The target is a bacterial peptidase C60.

Target sequence: MSSVVNKTLKSSLLLLLVLAGCQSGSPPDATKPEKPKQTETTTSSSSTPSEKVDEEAFIPTRITIPTLDVKANIEVVGKDKQGRMDVPKQTDQVAWYKYGAKAGQTGNVVLAGHLDDQEGPAVFYDLAKIKKGQRIEVTGKTGQQVSYVVTNVMSYPVDEAPVGSIFGATVMNKLTLISCIGTFSESKGYDQRLVVTAEQDE

Starting binder, a nanobody numbered sequentially along its chain: QVKLEESGGGLVQAGGSLRLSCAASGSISLIINIGWFRQAPGKEREFVADIRSGRGWTYYADSVKGRFTIYRDNYKNTVYLQMNSLKPEDTAVYYCNAAVVGEIDDYWGQGTQVTVSS

Backbone model:
């Protein structure tokens, strides 16, 4: 019986299983770290979005999620030796997958960030509390800005994550945020992936 | 869905100890944090302590720091609140509370009475 294993899925699954930022080998430090505070909000009264002002697609360099008080720089990442998306080296930064879409264009912009490490909360510590309808702002190097509105918040077991929809092509102007959640073990890290999907606000 | 069942309340003299339990069931892998609030008669419900899923980071209200300890048993899916050096002002109904991924409203238990006599 030839098992018809026309599966490219195995390669894609490896891509998700190795978001290494969700693993750490140390016990929780339950006493000291306060949540990350990025209270330096750019609450400038400028609420005039200029997403259509002669804009073209841009490399994301900064992310803001006002309702969660997230404000972070974005590093550019590629793949590791096993073909999986790399994670940011600093826990206070977000990573942009360079083989995904740029901000403001058709396609799927993929960002990832750490939940925590053995020293405390990281950039996406509170990401799981984001709600449908909330805004995510992405900024480029020269001040380009695009706003995305959350459409879905889901978690998946690591071995059941829908890699095709998380990383896949789309005809929409889509943003996907990835972090960790669930049960932590020192041998395997977090057992769930948190996936937040948003679409560009017109 | 998540269900929360509290136990362990009762009457105790000032300076005494109690341990509250909150057993969680249902979609527990979606719990972000689980913990305790309390409400004294005629007062607003207030935060007491919680513990985050995953690495187990804990947070405490200032009024209970050093006296109360929150911890969990992942095998039993139960969160405990150890309350030491109890004071009459700790008298309240204690509610277990859980925040869940993708849900606007938190889950609440039915509450358990703690009464601290002077």
């Amino acid at each position: 019986m030839s098992s018809v294993v026309n599966k490219t899925l195995k390669s894609s699954l490896l891509l998700l299983l190795v978001l290494a930022g969700c693993q750490s080998g140390s016990p929780p430090d339950a006493t000291k770290p306060e949540k990350p505070k990025q209270t330096e909000t750019t609450t400038s009264s400028s609420s005039t979005p200029s997403e259509k002002v002669d804009e073209e697609a841009f490399i994301p360099t900064r992310i803001t999620i006002p309702t969660l008080d997230v404000k972070a720089n974005i590093e550019v990442v590629g793949k590791d030796k096993q073909g999986r998306m790399d994670v940011p080296k600093q826990t206070d930064q977000v990573a942009w997958y360079k083989y995904g879409a740029k901000a403001g264009q058709t396609g799927n912009v993929v960002l990832a960030g750490h939940l925590d490490d053995q020293e405390g909360p990281a950039v996406f510590y509170d990401l799981a509390k984001i709600k449908k309808g909330q805004r995510i702002e992405v900024t480029g190097k020269t001040g380009q800005q695009v706003s995305y509105v959350v459409t879905n918040v889901m978690s998946y077991p690591v071995d059941e994550a829908p890699v095709g929809s998380i990383f896949g092509a789309t005809v929409m102007n889509k943003l996907t945020l990835i972090s960790c959640i669930g049960t932590f073990s020192e041998s395997k890290g977090y057992d769930q992936r948190l996936v937040v999907t948003a679409e560009q606000d017109e | 869905q998540v269900k929360l069942e509290e136990s362990g309340g009762g009457l105790v003299q000032a300076g005494g100890s109690l341990r509250l339990s909150c057993a969680a069931s249902g979609s527990i892998s979606l719990i972000i944090n689980i913990g305790w609030f309390r409400q004294a008669p005629g007062k607003e419900r207030e935060f007491v302590a919680d513990i985050r899923s995953g690495r187990g980071w804990t947070y405490y209200a200032d009024s209970v720091k050093g006296r109360f300890t929150i911890y969990r048993d992942n095998y039993k899916n139960t969160v405990y609140l150890q309350m030491n050096s109890l004071k009459p002002e700790d008298t309240a109904v204690y509610y277990c509370n859980a925040a869940v991924v993708g849900e606007i409203d938190d889950y609440w238990g039915q509450g358990t009475q703690v009464t601290v006599s002077s």

The structures and binding changes described here are all computed predictions, not measurements.

## Step 1: S29N and S53N

Is the S29N and S53N variant predicted to bind more strongly than the starting design, more weakly, or the same?

Result: More strongly, in the prediction. The pair becomes the reference.

In CDR1, S29 grazes the target's G182 and Q192, while N29 grazes G182 and T183. In CDR2, position 53 brushes G182 with either side chain. Asparagine offers a longer polar reach, but such faint contacts do not explain the gain, and neither replacement is tested alone.

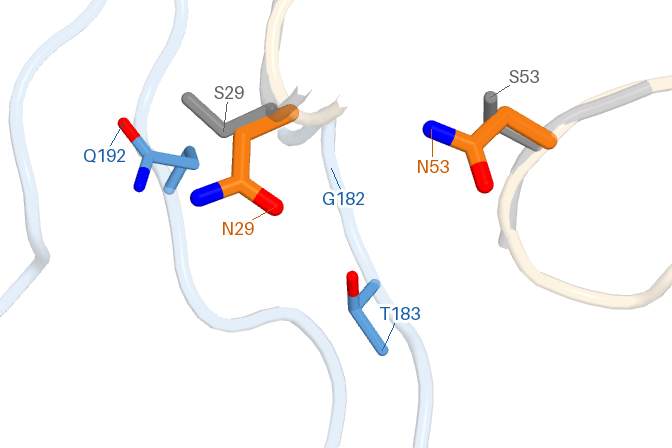
S29N and S53N near target G182, T183 and Q192, with old side chains in gray, new ones in orange and target residues in blue. Here and below, any dashes link polar atoms that lie close in one sampled model; the discussion ignores those that don't recur across predictions.

## Step 2: R52K and N53Q

True or false: with R52K and N53Q, predicted binding about equals that of the reference?

Result: False. Predicted binding is far worse, so the reference stays.

Like R52, K52 in CDR2 rests against the target's Y125 and hydrogen-bonds to its backbone. It also forms a salt bridge with target D126, and Q53 still brushes G182. The visible loss lies elsewhere, as the binder's V101 leaves target I181.

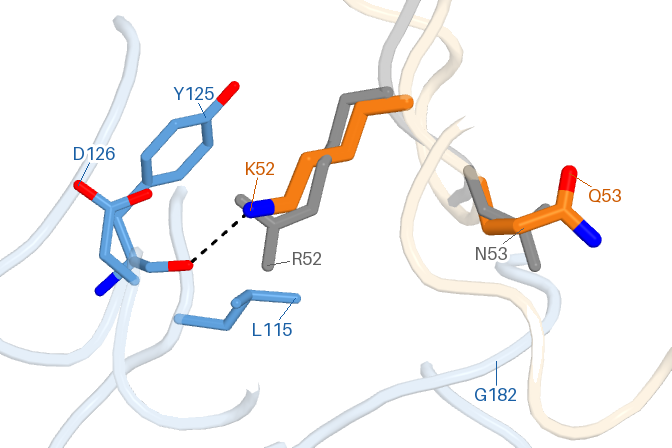
R52K and N53Q with target L115, Y125, D126 and G182.

## Step 3: R52Q

Does R52Q give better predicted affinity than the reference has?

Result: No, much poorer predicted affinity. It is dropped.

Glutamine still lies against the target's Y125 but loses the hydrogen bond to its backbone. A shorter, neutral side chain seems a poor substitute for arginine here.

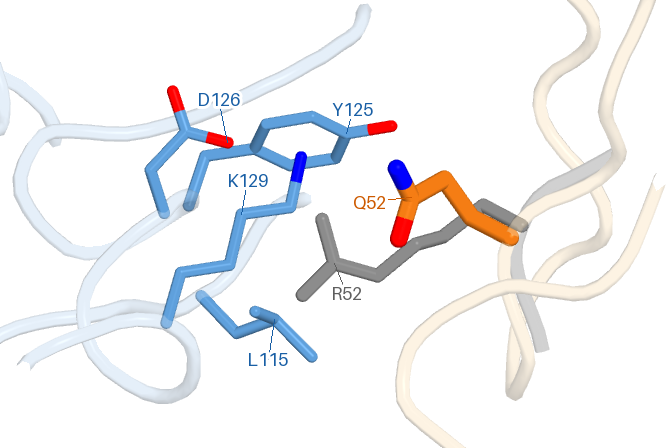
R52Q with target L115, Y125, D126 and K129.

## Step 4: R52K

How would you describe the predicted impact of R52K alone on binding?

Result: Strongly negative, in the model. R52 stays.

Lysine keeps the positive charge, the packing against target Y125 and the backbone hydrogen bond, so the contacts do not explain the loss. With glutamine also faring badly, the inference is that arginine's broad, flat guanidinium group matters. This replacement could account for step 2 without any contribution from N53Q.

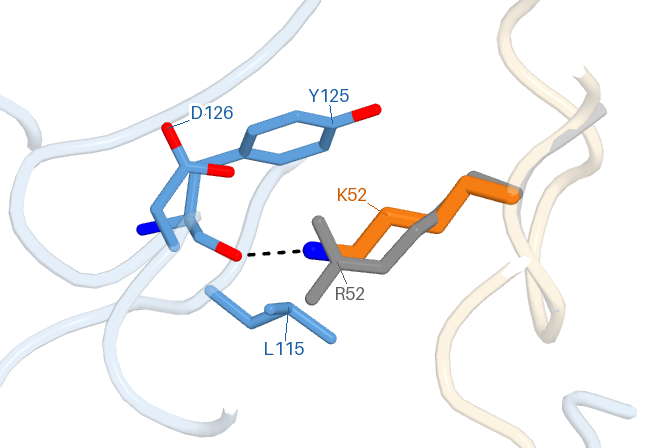
R52K with target L115, Y125 and D126.

## Step 5: R55F

Is R55F expected to enhance or reduce affinity?

Result: It is expected to reduce affinity sharply, and is not kept.

R55 in CDR2 lies along the target's D116, D117, Q118 and F184, forming a salt bridge with D116. The variant has no reliable modelled pose. Phenylalanine cannot pair with a carboxylate, which probably makes it a poor match for this acidic loop.

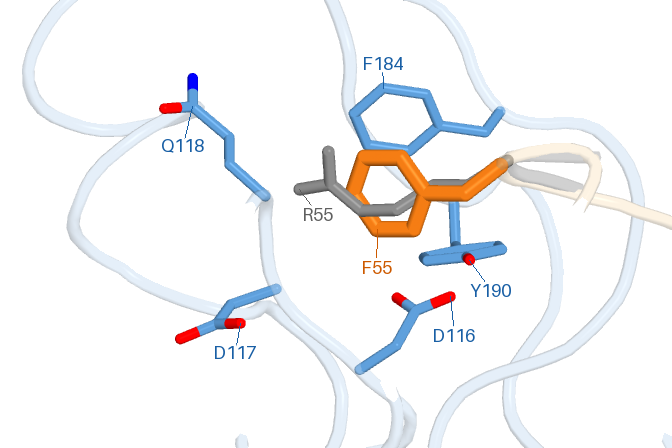
R55F, laid onto the earlier design's pose, with target D116, D117, Q118, F184 and Y190.

## Step 6: W57K and V101I

Would W57K with V101I strengthen the binder's modelled grip?

Result: No, the modelled grip is far weaker. Both are dropped.

W57 in CDR2 hydrogen-bonds to target D116 and covers Q118, E119, G120 and Y125, while V101 in CDR3 meets target I181. The variant cannot be placed with confidence. Losing tryptophan's wide ring is a plausible cause, though the larger isoleucine may also contribute.

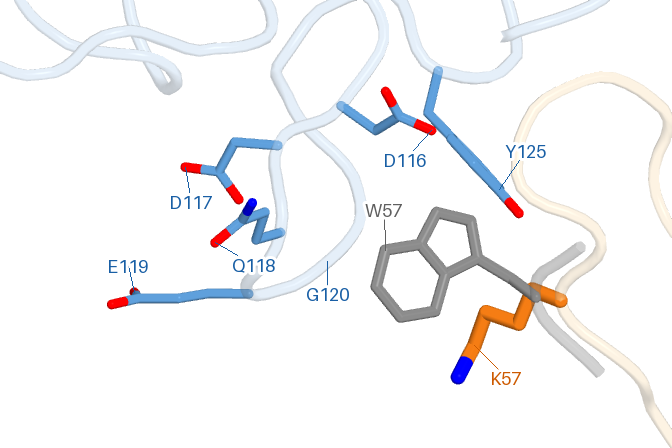
W57K with target D116, D117, Q118, E119, G120 and Y125.

## Step 7: I104E

Where does the prediction put I104E: stronger binder, weaker binder or no change?

Result: A stronger predicted binder. I104E joins the reference.

This CDR3 position only skims the target's K131, before and after. A negative charge near that lysine may be more favorable than a hydrophobic side chain, although no salt bridge appears.

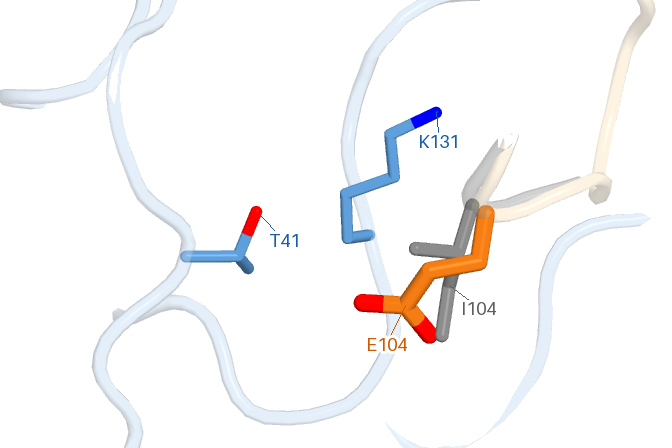
I104E near target T41 and K131, with the old binder laid onto the new pose.

## Step 8: T58S and V101R

True or false: the T58S and V101R variant is predicted to bind about as well as the reference?

Result: False. Predicted binding is much worse, and neither is kept.

T58 in CDR2 has no lasting target contact, whereas V101 packs against target I181. No dependable pose emerges for the variant. A long, charged arginine at a hydrophobic contact is the likelier culprit, but the pairing leaves that unproven.

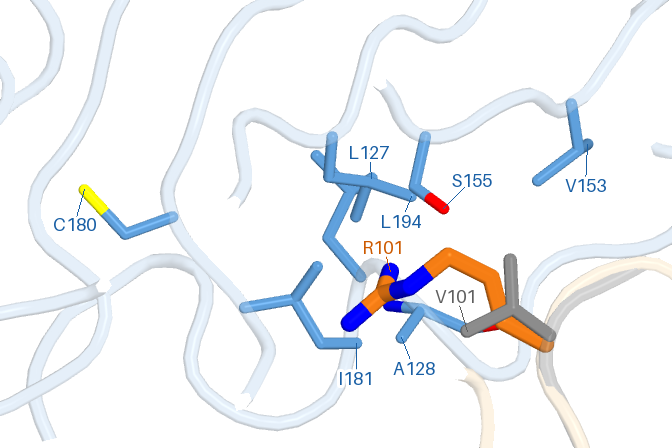
V101R, laid onto the earlier design's pose, with target L127, A128, V153, I181 and L194.

## Step 9: G54H

Does G54H improve predicted affinity over the reference?

Result: No, predicted affinity is far poorer. G54 stays.

G54 in CDR2 makes a backbone-to-backbone hydrogen bond with target G182. Histidine instead presses against target L115, I181 and Y190. Meanwhile, the binder's W57 loses touch with E119, and its R52 comes close to the like-charged target K129. The added bulk probably shifts the loop, costing more than the new packing earns.

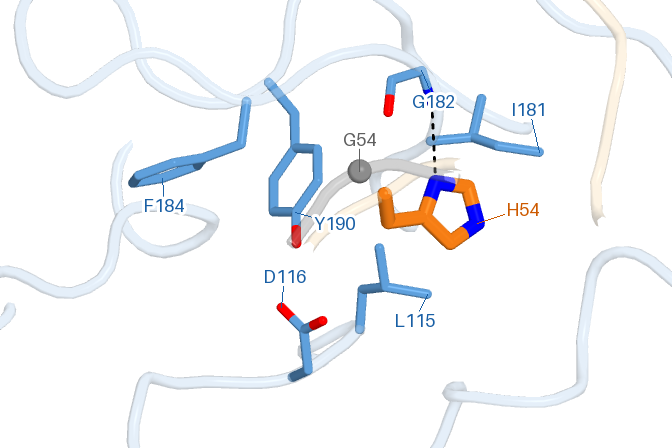
G54H with target L115, I181, G182 and Y190.

## Step 10: N29S and R52P

What impact are N29S and R52P together predicted to have on binding?

Result: A heavily negative one, by prediction. The reference stands.

In the current reference, N29 hydrogen-bonds to target T183 and R52 holds onto Y125. The variant's pose is uncertain. Proline cannot supply arginine's hydrogen bond and constrains the backbone, so the earlier results at 52 make it the main suspect, though N29S may add to the loss.

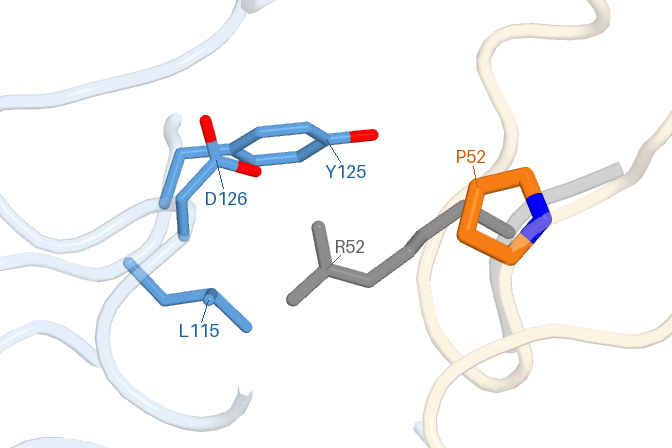
R52P with target L115, Y125 and D126.

## Step 11: I32L and D50F

Should we expect I32L with D50F to enhance or reduce affinity?

Result: A large reduction is expected. Both are set aside.

I32 in CDR1 sits against the target's helical A128 and K129, while D50 in CDR2 makes no consistent target contact. The variant yields no trustworthy pose. Leucine's different branching might spoil the fit, or phenylalanine might disturb the binder's own loops, and this step cannot separate the two.

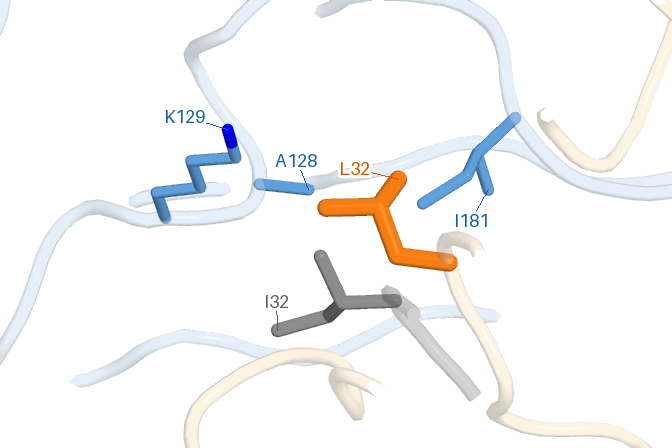
I32L with target A128, K129 and I181.

## Step 12: N33G and E104Q

Would N33G with E104Q tighten the predicted grip?

Result: No, predicted binding stays roughly where it was. The reference is unchanged.

Glycine removes the hydrogen bond from N33 in CDR1 to target K129, and the binder's R52 ends up near that lysine's positive charge. Q104, however, packs against target K131, which E104 only skims. These effects may cancel, or each may be small.

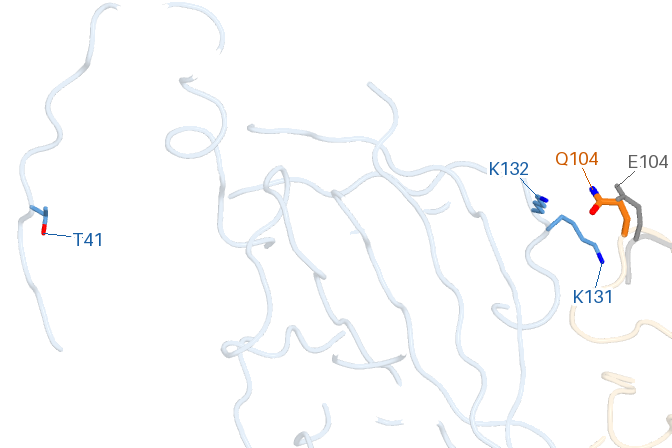
E104Q with target T41, K131 and K132.

## Step 13: A99P

Does A99P sort as a stronger binder, a weaker binder or no change in the prediction?

Result: A stronger binder, as modelled. A99P enters the reference.

A99 in CDR3 has no stable target contact, and proline just reaches target K129. Hydrogen bonds from the binder's G54 to G182 and from its Y59 to Y125 disappear, so the contacts do not account for the gain. Proline may stiffen CDR3 in a useful shape. Evidently the G54 bond is dispensable, which points to bulk as the trouble with G54H.

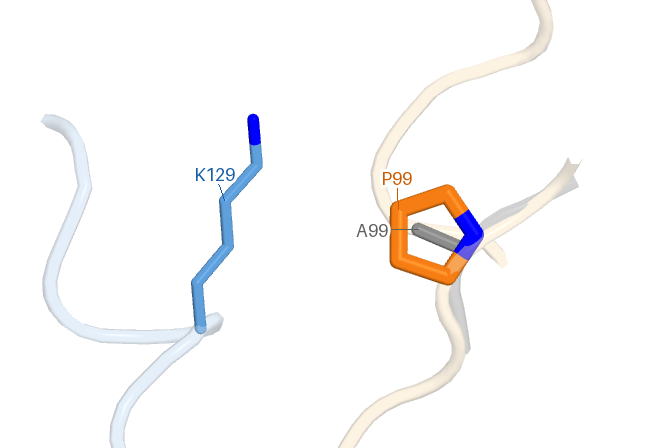
A99P beside target K129.

## Step 14: W57Y

True or false: W57Y leaves predicted binding about equal to the reference?

Result: False. Predicted binding is worse, so W57 stays.

Tyrosine packs against target D116, G120, P121 and Y125 and hydrogen-bonds to the backbone of D117 and G120. The binder's R52 also gains a salt bridge with D126. But tryptophan's hydrogen bond to D116 and its contacts with Q118 and E119 go, and the binder's R55 loses Q118 too. The larger ring appears to suit this loop better.

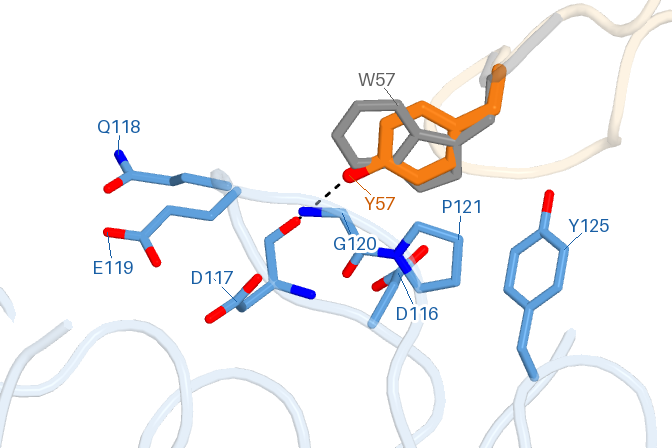
W57Y with target D116 through P121 and Y125.

## Step 15: I32T and E103A

Do I32T and E103A give better predicted affinity than the reference has?

Result: No, far poorer predicted affinity. Neither is carried forward.

T32 keeps target A128 but loses K129. A103 in CDR3 preserves the backbone hydrogen bond to target K131, though it removes a negative charge nearby. Elsewhere, the binder's N33 loses its bond to K129 and V101 leaves I181, while R52 gains a salt bridge with D126. The smaller, more polar threonine may loosen this patch, but E103A could share the blame.

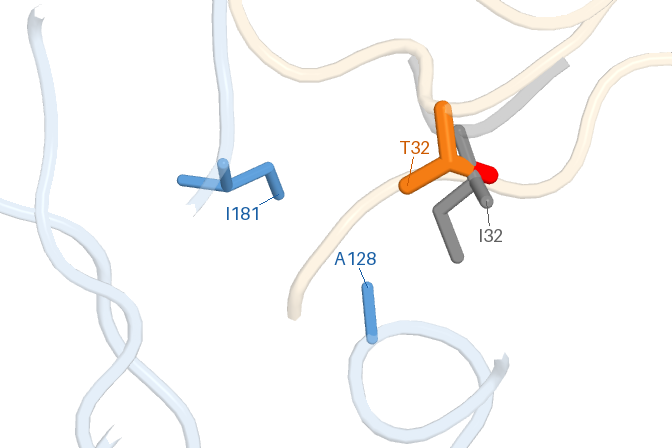
I32T with target A128 and I181, with the old binder laid onto the new pose.

## What this target wants

The best design carries S29N, S53N, A99P and I104E. It has a confidently modelled interface and is predicted to bind far better than the start.

Final sequence: QVKLEESGGGLVQAGGSLRLSCAASGSINLIINIGWFRQAPGKEREFVADIRNGRGWTYYADSVKGRFTIYRDNYKNTVYLQMNSLKPEDTAVYYCNAPVVGEEDDYWGQGTQVTVSS

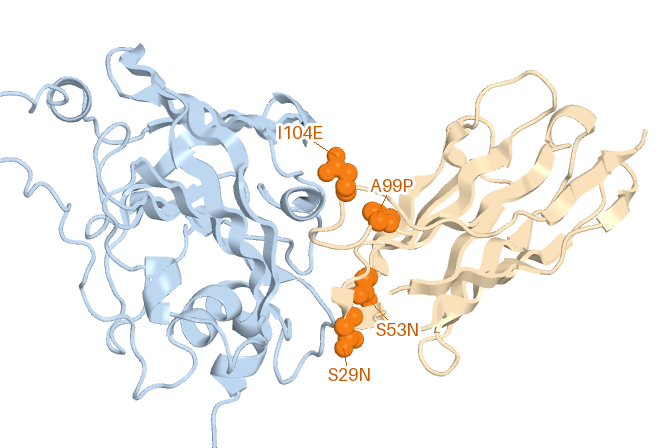
The final complex, with the target in pale blue, the binder in pale orange and side chains that differ from the start as orange spheres.

The predictions favor keeping the CDR2 core: arginine at 52 against target Y125, arginine at 55 paired with D116, glycine at 54, and tryptophan at 57 across the acidic loop. Binder I32 and V101 supply hydrophobic packing at target A128, K129 and I181, and seem worth keeping, though they are only ever replaced in pairs with other residues. N33 bonds to K129 and the backbone of 103 to K131, with less evidence that those side chains are essential.

The predicted gains come at lightly touching positions: asparagines at 29 and 53 together, proline at 99, and glutamate in place of isoleucine at 104. The predictions disfavor bulk at 54, phenylalanine at 55, and even the conservative-looking lysine at 52 or tyrosine at 57. Avoid trading that core for extra contacts, since every variant here that gains a salt bridge to target D126 is still predicted to bind worse.